The target is a MOSC domain-containing protein from Pseudomonadota.

Target sequence: MKSKLLGIAVKPQRLQPMQLLSSVILSVEHGITGDSRGKPGPRQVTLLSQVAWQAACDQLGVILPWTERRANLLVEDLPLVGAKGSRIVLGDAILEITGETDPCSRMKAVHEGLFDVLSRDWRGGVTCRVLQGGLLALDMEVELSINN

Starting binder sequence: MAEEEARLRAARPSPSLDYGRALAEIKDEEKLRELMREVQEKVGEKVRQKNYRGASRLVREIRDRLLA

Structure prediction before any mutation:
């Protein structure tokens, strides 16, 4: 199941805005290099599907940048529902999906109803840990490898 | 541990495994920051120009340098 990497964002410090990047280093030790949340663990890297984000926005009739979700990676389309334990391959880099990204009450402040529509079908994205690092660049191929 | 590594090897070619390990073992924060700057300036510039083939070529060149 193949897609493209459409976005890379990091939060350099807590309480700072997300910063868009065209390329980045991904590593086991640091996650997405430059991100304040990149320590090893189940929430090391977060990934969002553009199709899912767009479906949520369309349901609300709004236009919102995906960075309002505060995810690190945006892919065009991957079937993320129930994909815990599956792997996302980005060139030499490998991520393991650890679960659905929890809906955040912050989404209610962004737009009324956003929290609720993101809670459907894992539209709010997935949390991942880095199994193997690599260099990421926009437009690169992204593959979901189902484990089982 | 051995079973996890076997699964990783089966999921991708051997050169990719060596490269991922090399990146994971960069412990010198200044060296990592310098590499990050190079990637963001050079690879990022190709992406901003929509030269995705050029960006991919640079990624491979940097990978090859790290493995040398």
């Amino acid at each position: 199941m193949k897609s493209k990497l459409l976005g890379i964002a990091v939060k350099p410090q807590r309480l700072q805005p997300m910063q868009l990047l065209s390329s980045v280093i991904l590593s086991v030790e640091h996650g997405i290099t430059g991100d304040s949340r990149g320590k090893p663990g189940p929430r090391q890297v977060t990934l969002l599907s553009q199709v899912a984000w767009q479906a949520a926005c369309d349901q609300l009739g709004v236009i919102l940048p995906w960075t309002e979700r505060r995810a690190n990676l945006l892919v065009e389309d991957l079937p993320l529902v129930g994909a815990k334990g599956s792997r996302i391959v980005l060139g030499d880099a490998i991520l393991e999906i650890t679960g659905e990204t929890d809906p955040c009450s912050r989404m209610k402040a962004v737009h009324e109803g956003l929290f609720d529509v993101l809670s459907r079908d894992w539209r709010g994205g997935v949390t991942c840990r880095v199994l193997q690092g690599g260099l990421l660049a926009l437009d690169m191929e992204v593959e979901l490898s189902i484990n089982n | 541990m051995a079973e996890e590594e076997a699964r990783l090897r089966a999921a991708r070619p051997s050169p990719s495994l060596d490269y991922g390990r090399a990146l994971a073992e960069i412990k010198d924060e200044e060296k990592l920051r310098e590499l990050m700057r190079e990637v963001q300036e050079k690879v990022g510039e190709k992406v901003r120009q929509k030269n995705y083939r050029g960006a991919s070529r640079l990624v491979r060149e940097i990978r090859d340098r790290l493995l040398a």

All structures and changes in binding described here are computed predictions, not measurements.

## Trial 1: L8V+L23N

Problem: What does L8V+L23N do to the starting binder?

Solution: The variant is less likely to bind, by the model. Leucine gives way to a smaller side chain in helix 1 and a polar one in helix 2. Neither design is placed reliably on the target, so contacts cannot explain the difference.

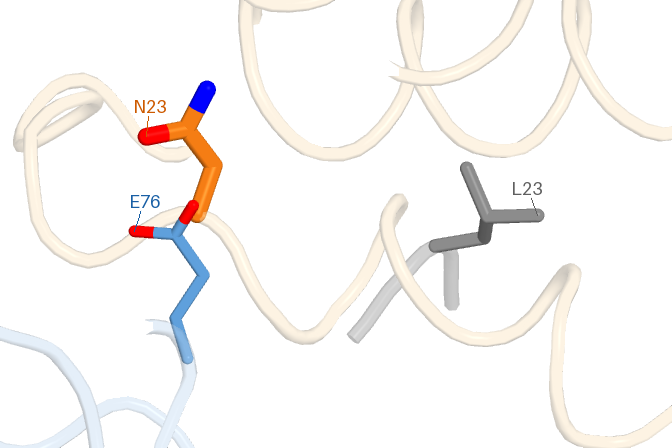
L23N near target E76, with the old binder laid onto the new pose, the old side chain gray, the new one orange and target residues blue. The close-ups each come from a single predicted structure, whose polar contacts are dashed; the description keeps to bonds found in a majority of the models.

## Trial 2: R7K+I62F

Problem: How does R7K+I62F compare with the start?

Solution: Predicted affinity is lower. The binder keeps a positive charge at position 7 in helix 1 and gains an aromatic ring in helix 4. With both placements uncertain, the cause is unknown.

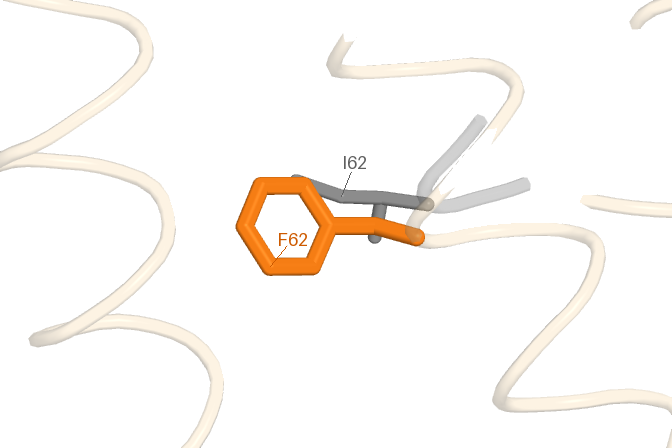
I62F, with the old binder laid onto the new pose and no target residue near enough to draw.

## Trial 3: L8Y+V47K

Problem: What follows from L8Y+V47K?

Solution: A weaker binder is expected. Aliphatic side chains become aromatic in helix 1 and charged in helix 3, but neither position has dependable contacts before or after.

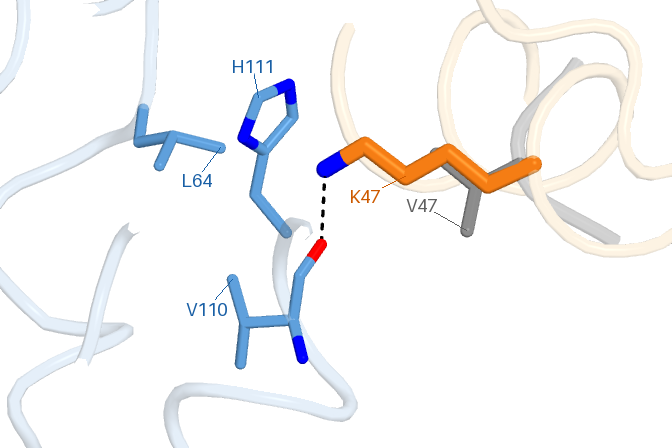
V47K with target L64, V110 and H111, the old binder overlaid on the new pose.

## Trial 4: S16H+L23N

Problem: How does the binder respond to S16H+L23N, both in helix 2?

Solution: By the model, it is less likely to bind, and its position stays unresolved. L23N has now appeared in two unfavorable pairs, though neither separates it from its partner.

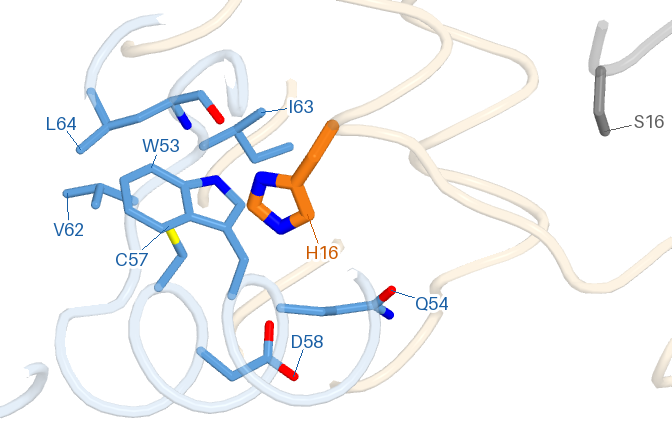
S16H near target W53, Q54, C57 and D58, the old binder overlaid on the new pose.

## Trial 5: M36R

Problem: What is the effect of M36R in helix 3?

Solution: Predicted affinity is about the same, and the start remains the best design so far. Neither the nonpolar methionine nor the charged arginine yields a well-defined complex.

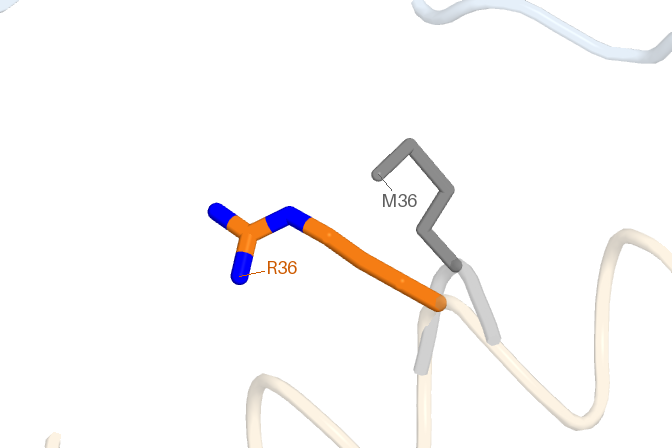
M36R, with the old binder superimposed on the new pose and no target residue within drawing range.

## Trial 6: L8I+G44I

Problem: How does L8I+G44I fare?

Solution: It is expected to be a weaker binder. The helix 1 side chain changes its branching, while helix 3 gains bulk in place of glycine. There are no trustworthy contacts to show which matters.

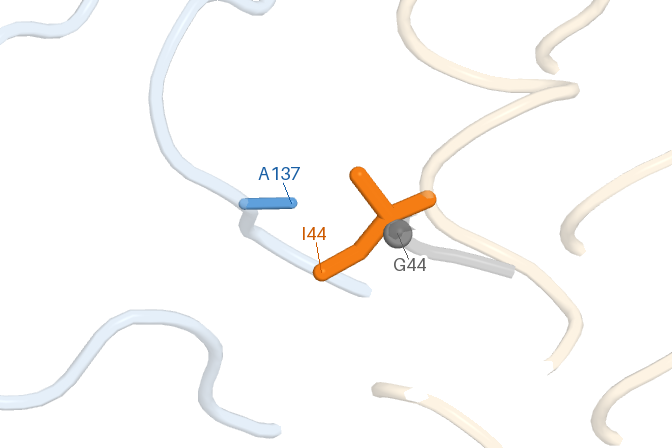
G44I beside target A137, the old binder superimposed on the new pose.

## Trial 7: R12F+S16F

Problem: What happens with R12F+S16F?

Solution: Predicted affinity falls, so the starting sequence stays. Aromatic rings replace a charged loop residue and a small polar residue in helix 2. The added hydrophobic surface does not settle the binder on a site.

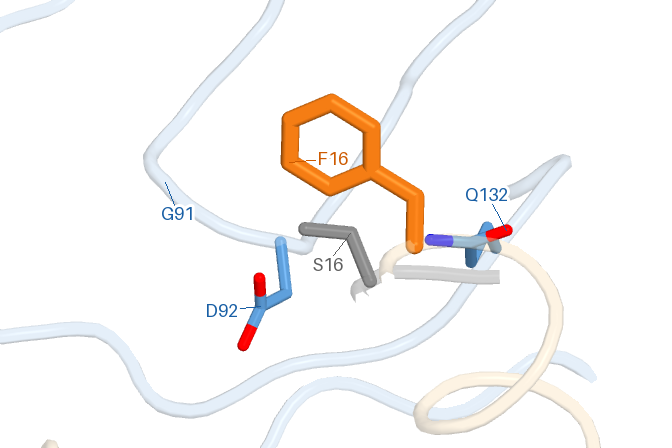
S16F with target G91, D92 and Q132.

## Trial 8: M36Q+Y52R

Problem: What does M36Q+Y52R change?

Solution: The modelled interface improves, and both replacements enter the best design so far. The binder now has a defined pose. Its Q36, in helix 3, hydrogen-bonds to the backbone of target S23 and I25 and rests against V24 and T33. An amide can both donate and accept hydrogen bonds, which plausibly suits this target strand.

Binder R52, in helix 4, lies near target K4, a pairing of like charges with no obvious benefit. This trial alone cannot divide the credit.

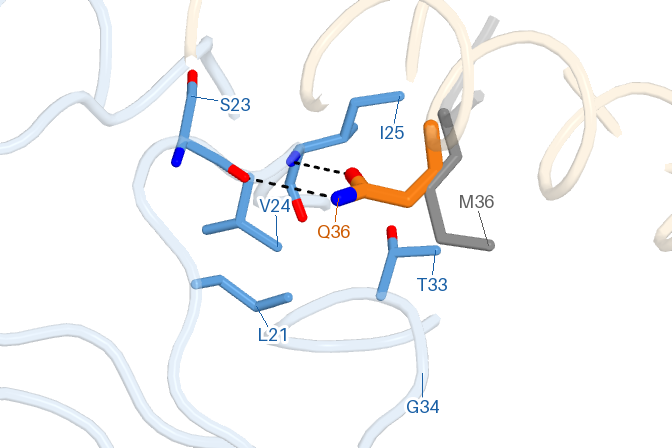
M36Q among target L21, S23, V24, I25, T33 and G34.

## Trial 9: A24L+E29R

Problem: What comes of adding A24L+E29R to this design?

Solution: The modelled interface deteriorates. Beforehand, binder A24 in helix 2 grazes target E29, and binder E29 in helix 3 grazes target H30. Afterward, the pose is uncertain. Either the extra bulk or the reversed charge could be responsible.

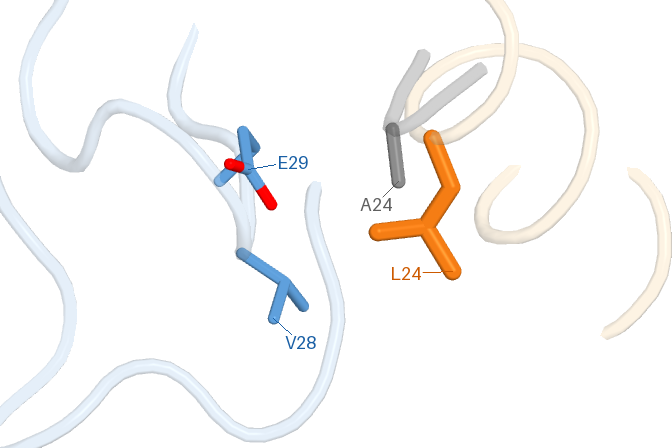
A24L beside target V28 and E29.

## Trial 10: L32R

Problem: How does L32R in helix 3 affect the prediction?

Solution: The model finds binding less likely. Binder L32 lies against target I25, H30 and T33, whereas the arginine variant has no reliable placement. A charged group is probably a poor substitute for leucine against the nonpolar I25.

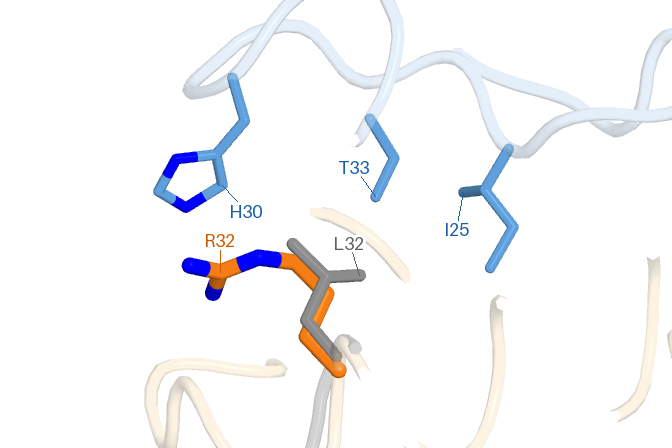
L32R with target I25, H30 and T33.

## Trial 11: Q36M

Problem: What happens when Q36M restores the original methionine?

Solution: Predicted affinity is lower, so Q36 stays. Methionine still touches target I25 and T33 but lacks glutamine's hydrogen bonds to the strand backbone. The pose shifts: binder S16 loses its hydrogen bonds to target D92 and Q132, while binder P13 meets Q132. Binder Y19 trades packing for a hydrogen bond to target D92 and reaches G133.

Because R52 is retained, this comparison isolates a benefit from Q36. The variant also has a defined pose where the start has none, suggesting that R52 helps in a way its contacts do not explain.

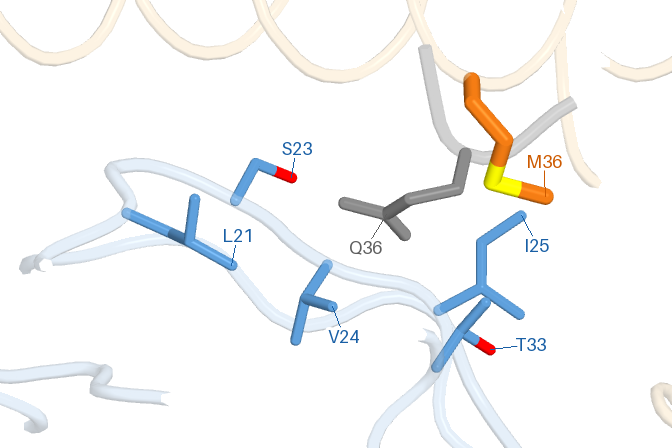
Q36M with target L21, S23, V24, I25 and T33.

## Trial 12: M1N+Q40R

Problem: What is the outcome of M1N+Q40R?

Solution: A far weaker binder is expected, and the pose becomes unreliable. Binder M1, at the chain's tip, has no consistent target contact. Binder Q40, in helix 3, touches target L21 and S22 and hydrogen-bonds to the backbone of S22 and S23. Disturbing these contacts is the likelier cause, although Q40R is not tested alone.

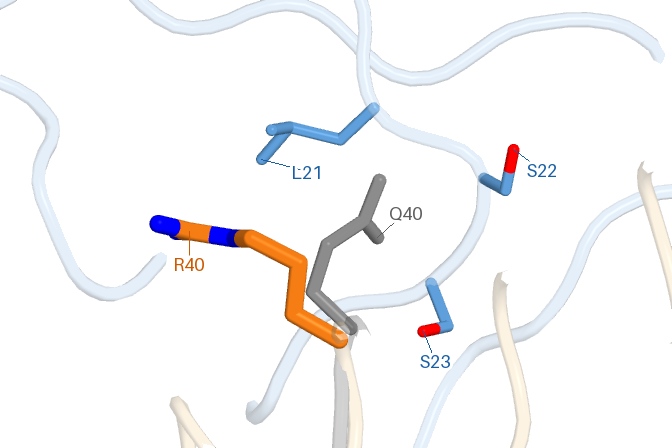
Q40R beside target L21, S22 and S23.

## Trial 13: L35V

Problem: What does L35V do in helix 3?

Solution: The modelled interface deteriorates. Binder L35 presses against target I25, and with valine the complex is no longer well defined. The shorter side chain may not reach I25, and valine is also less favorable in a helix.

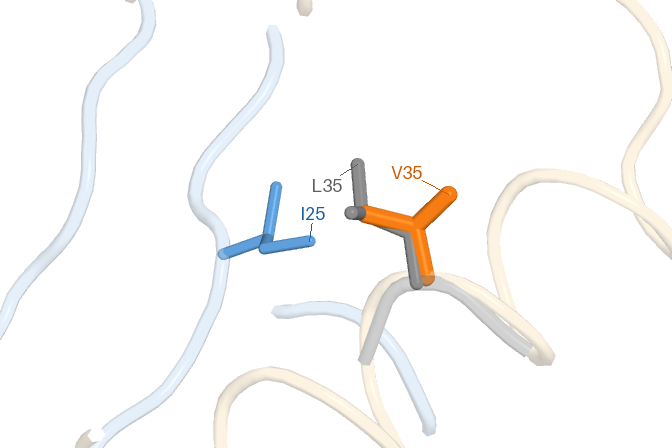
L35V next to target I25.

## Trial 14: Q36L

Problem: How does Q36L compare with the best design so far?

Solution: Predicted affinity is much lower. Leucine cannot reproduce glutamine's hydrogen bonds to the backbone of target S23 and I25, and no dependable pose remains. Methionine lacks those bonds too, but its flexible, unbranched chain may fit more easily, which would explain its smaller penalty.

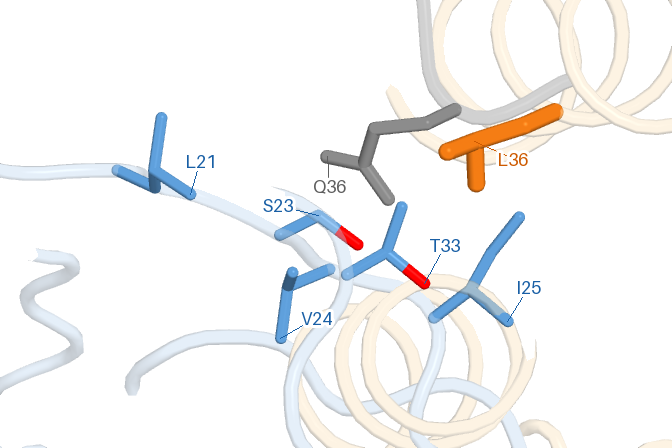
Q36L near target S23, V24, I25 and T33, the variant laid onto the earlier design's pose.

## Trial 15: Q40E

Problem: What follows from Q40E?

Solution: The variant is expected to be a stronger binder, and E40 is carried forward. Glutamate keeps the packing against target L21 and S22 and the hydrogen bonds to the backbone of S22 and S23. It adds a hydrogen bond to the S23 side chain. A carboxylate of nearly the same shape as the amide probably makes a better acceptor for that hydroxyl.

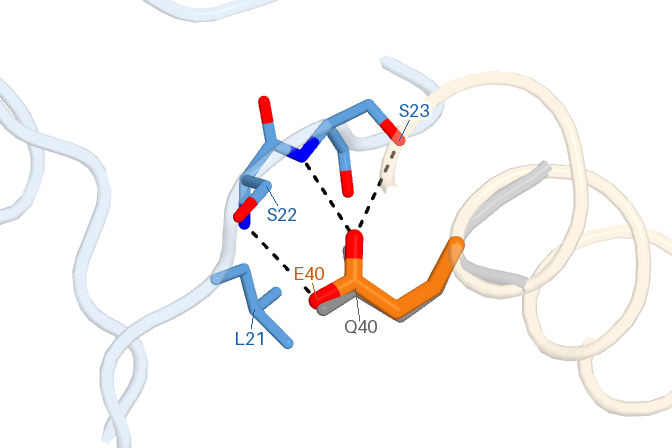
Q40E with target L21, S22 and S23.

## Trial 16: E29D+G44L

Problem: What is the effect of E29D+G44L, both in helix 3?

Solution: By the model, binding is far less likely, and the placement becomes uncertain. Binder E29 only brushes target H30, but the backbone of binder G44 hydrogen-bonds to target S23. Leucine may block the close approach that glycine allows, though the paired replacement leaves this unproven.

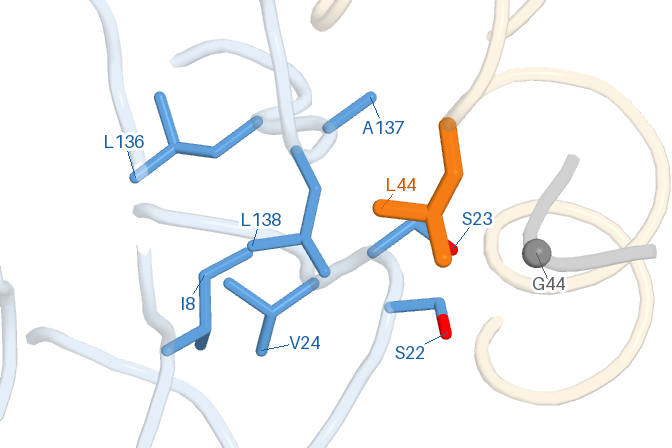
G44L near target S22, S23, A137 and L138, the variant overlaid on the earlier design's pose.

## Trial 17: V47Q

Problem: How does V47Q in helix 3 fare?

Solution: Predicted affinity drops sharply. Binder V47 sits against target S22 and L138, while the glutamine variant cannot be placed with confidence. A compact nonpolar group seems to suit L138 better than a longer, polar one.

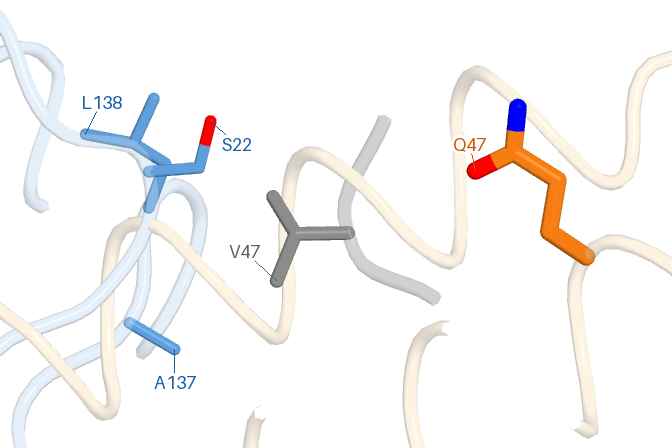
V47Q with target S22, A137 and L138, the variant overlaid on the earlier design's pose.

## Trial 18: I62V

Problem: What does I62V change in helix 4?

Solution: The modelled interface deteriorates, so I62 stays. Both side chains touch target L135, but with valine, binder Y19 loses its contact with target G134. The smaller residue may loosen the surrounding packing.

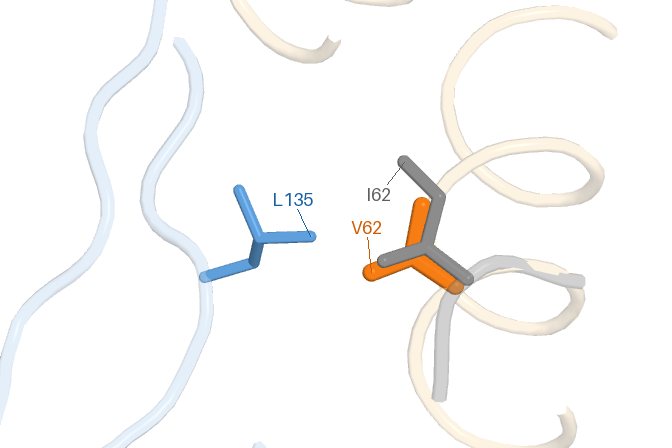
I62V beside target L135.

## Trial 19: G20S

Problem: What happens with G20S in helix 2?

Solution: Predicted affinity is much higher, and S20 is kept. Glycine only skims target Q132 and G133. Serine packs against both and hydrogen-bonds to the G133 backbone, so a small polar side chain appears to fill the available space well.

This seems to outweigh the losses elsewhere: the hydrogen bond from the backbone of binder S16 to target Q132, and the contacts of binder Y19 and L23 with target G134 and G133, respectively.

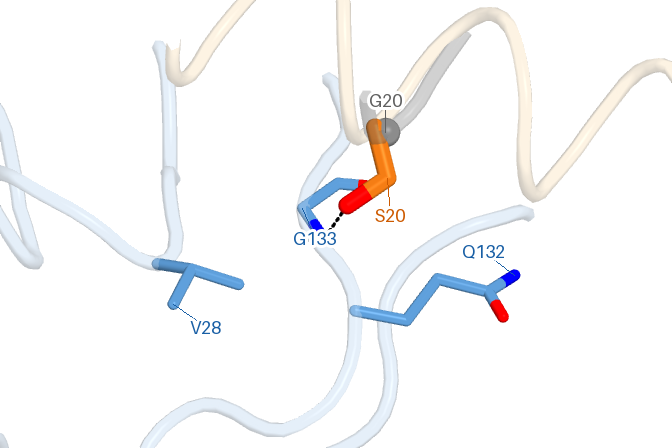
G20S with target V28, Q132 and G133.

## What the predictions favor

The best design overall carries G20S+M36Q+Q40E+Y52R. It has a confidently modelled interface and is expected to be a far stronger binder than the start.

Final binder sequence: MAEEEARLRAARPSPSLDYSRALAEIKDEEKLRELQREVEEKVGEKVRQKNRRGASRLVREIRDRLLA

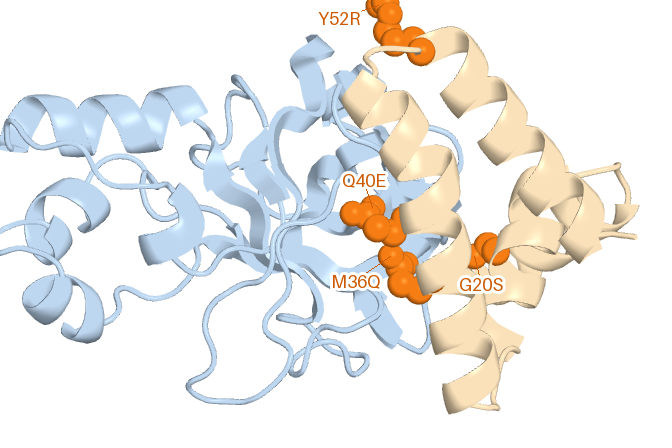
The whole final complex, with the target pale blue, the binder pale orange and side chains that differ from the start as orange spheres.

The predictions favor a binder that offers hydrogen bonds to the target's exposed backbone. Along target S22 to I25, this means an amide at binder position 36 and a carboxylate at 40. At target G133, it means a small hydroxyl-bearing residue at binder position 20.

Nonpolar packing surrounds these bonds. The model prefers leucines at binder positions 32 and 35 near target I25, valine at 47 against target L138, and isoleucine at 62 against target L135. Binder V39 also packs against target I25 and L135, and binder R63 forms a salt bridge with target D92, though neither position is varied. Binder R52 is retained, with its role unexplained.

The predictions argue against nonpolar replacements at binder position 36, arginine at 32, glutamine at 47, and shortening 35 or 62 to valine. Arginine at 40 and bulk at 44 also look unfavorable, although that evidence comes only from paired replacements.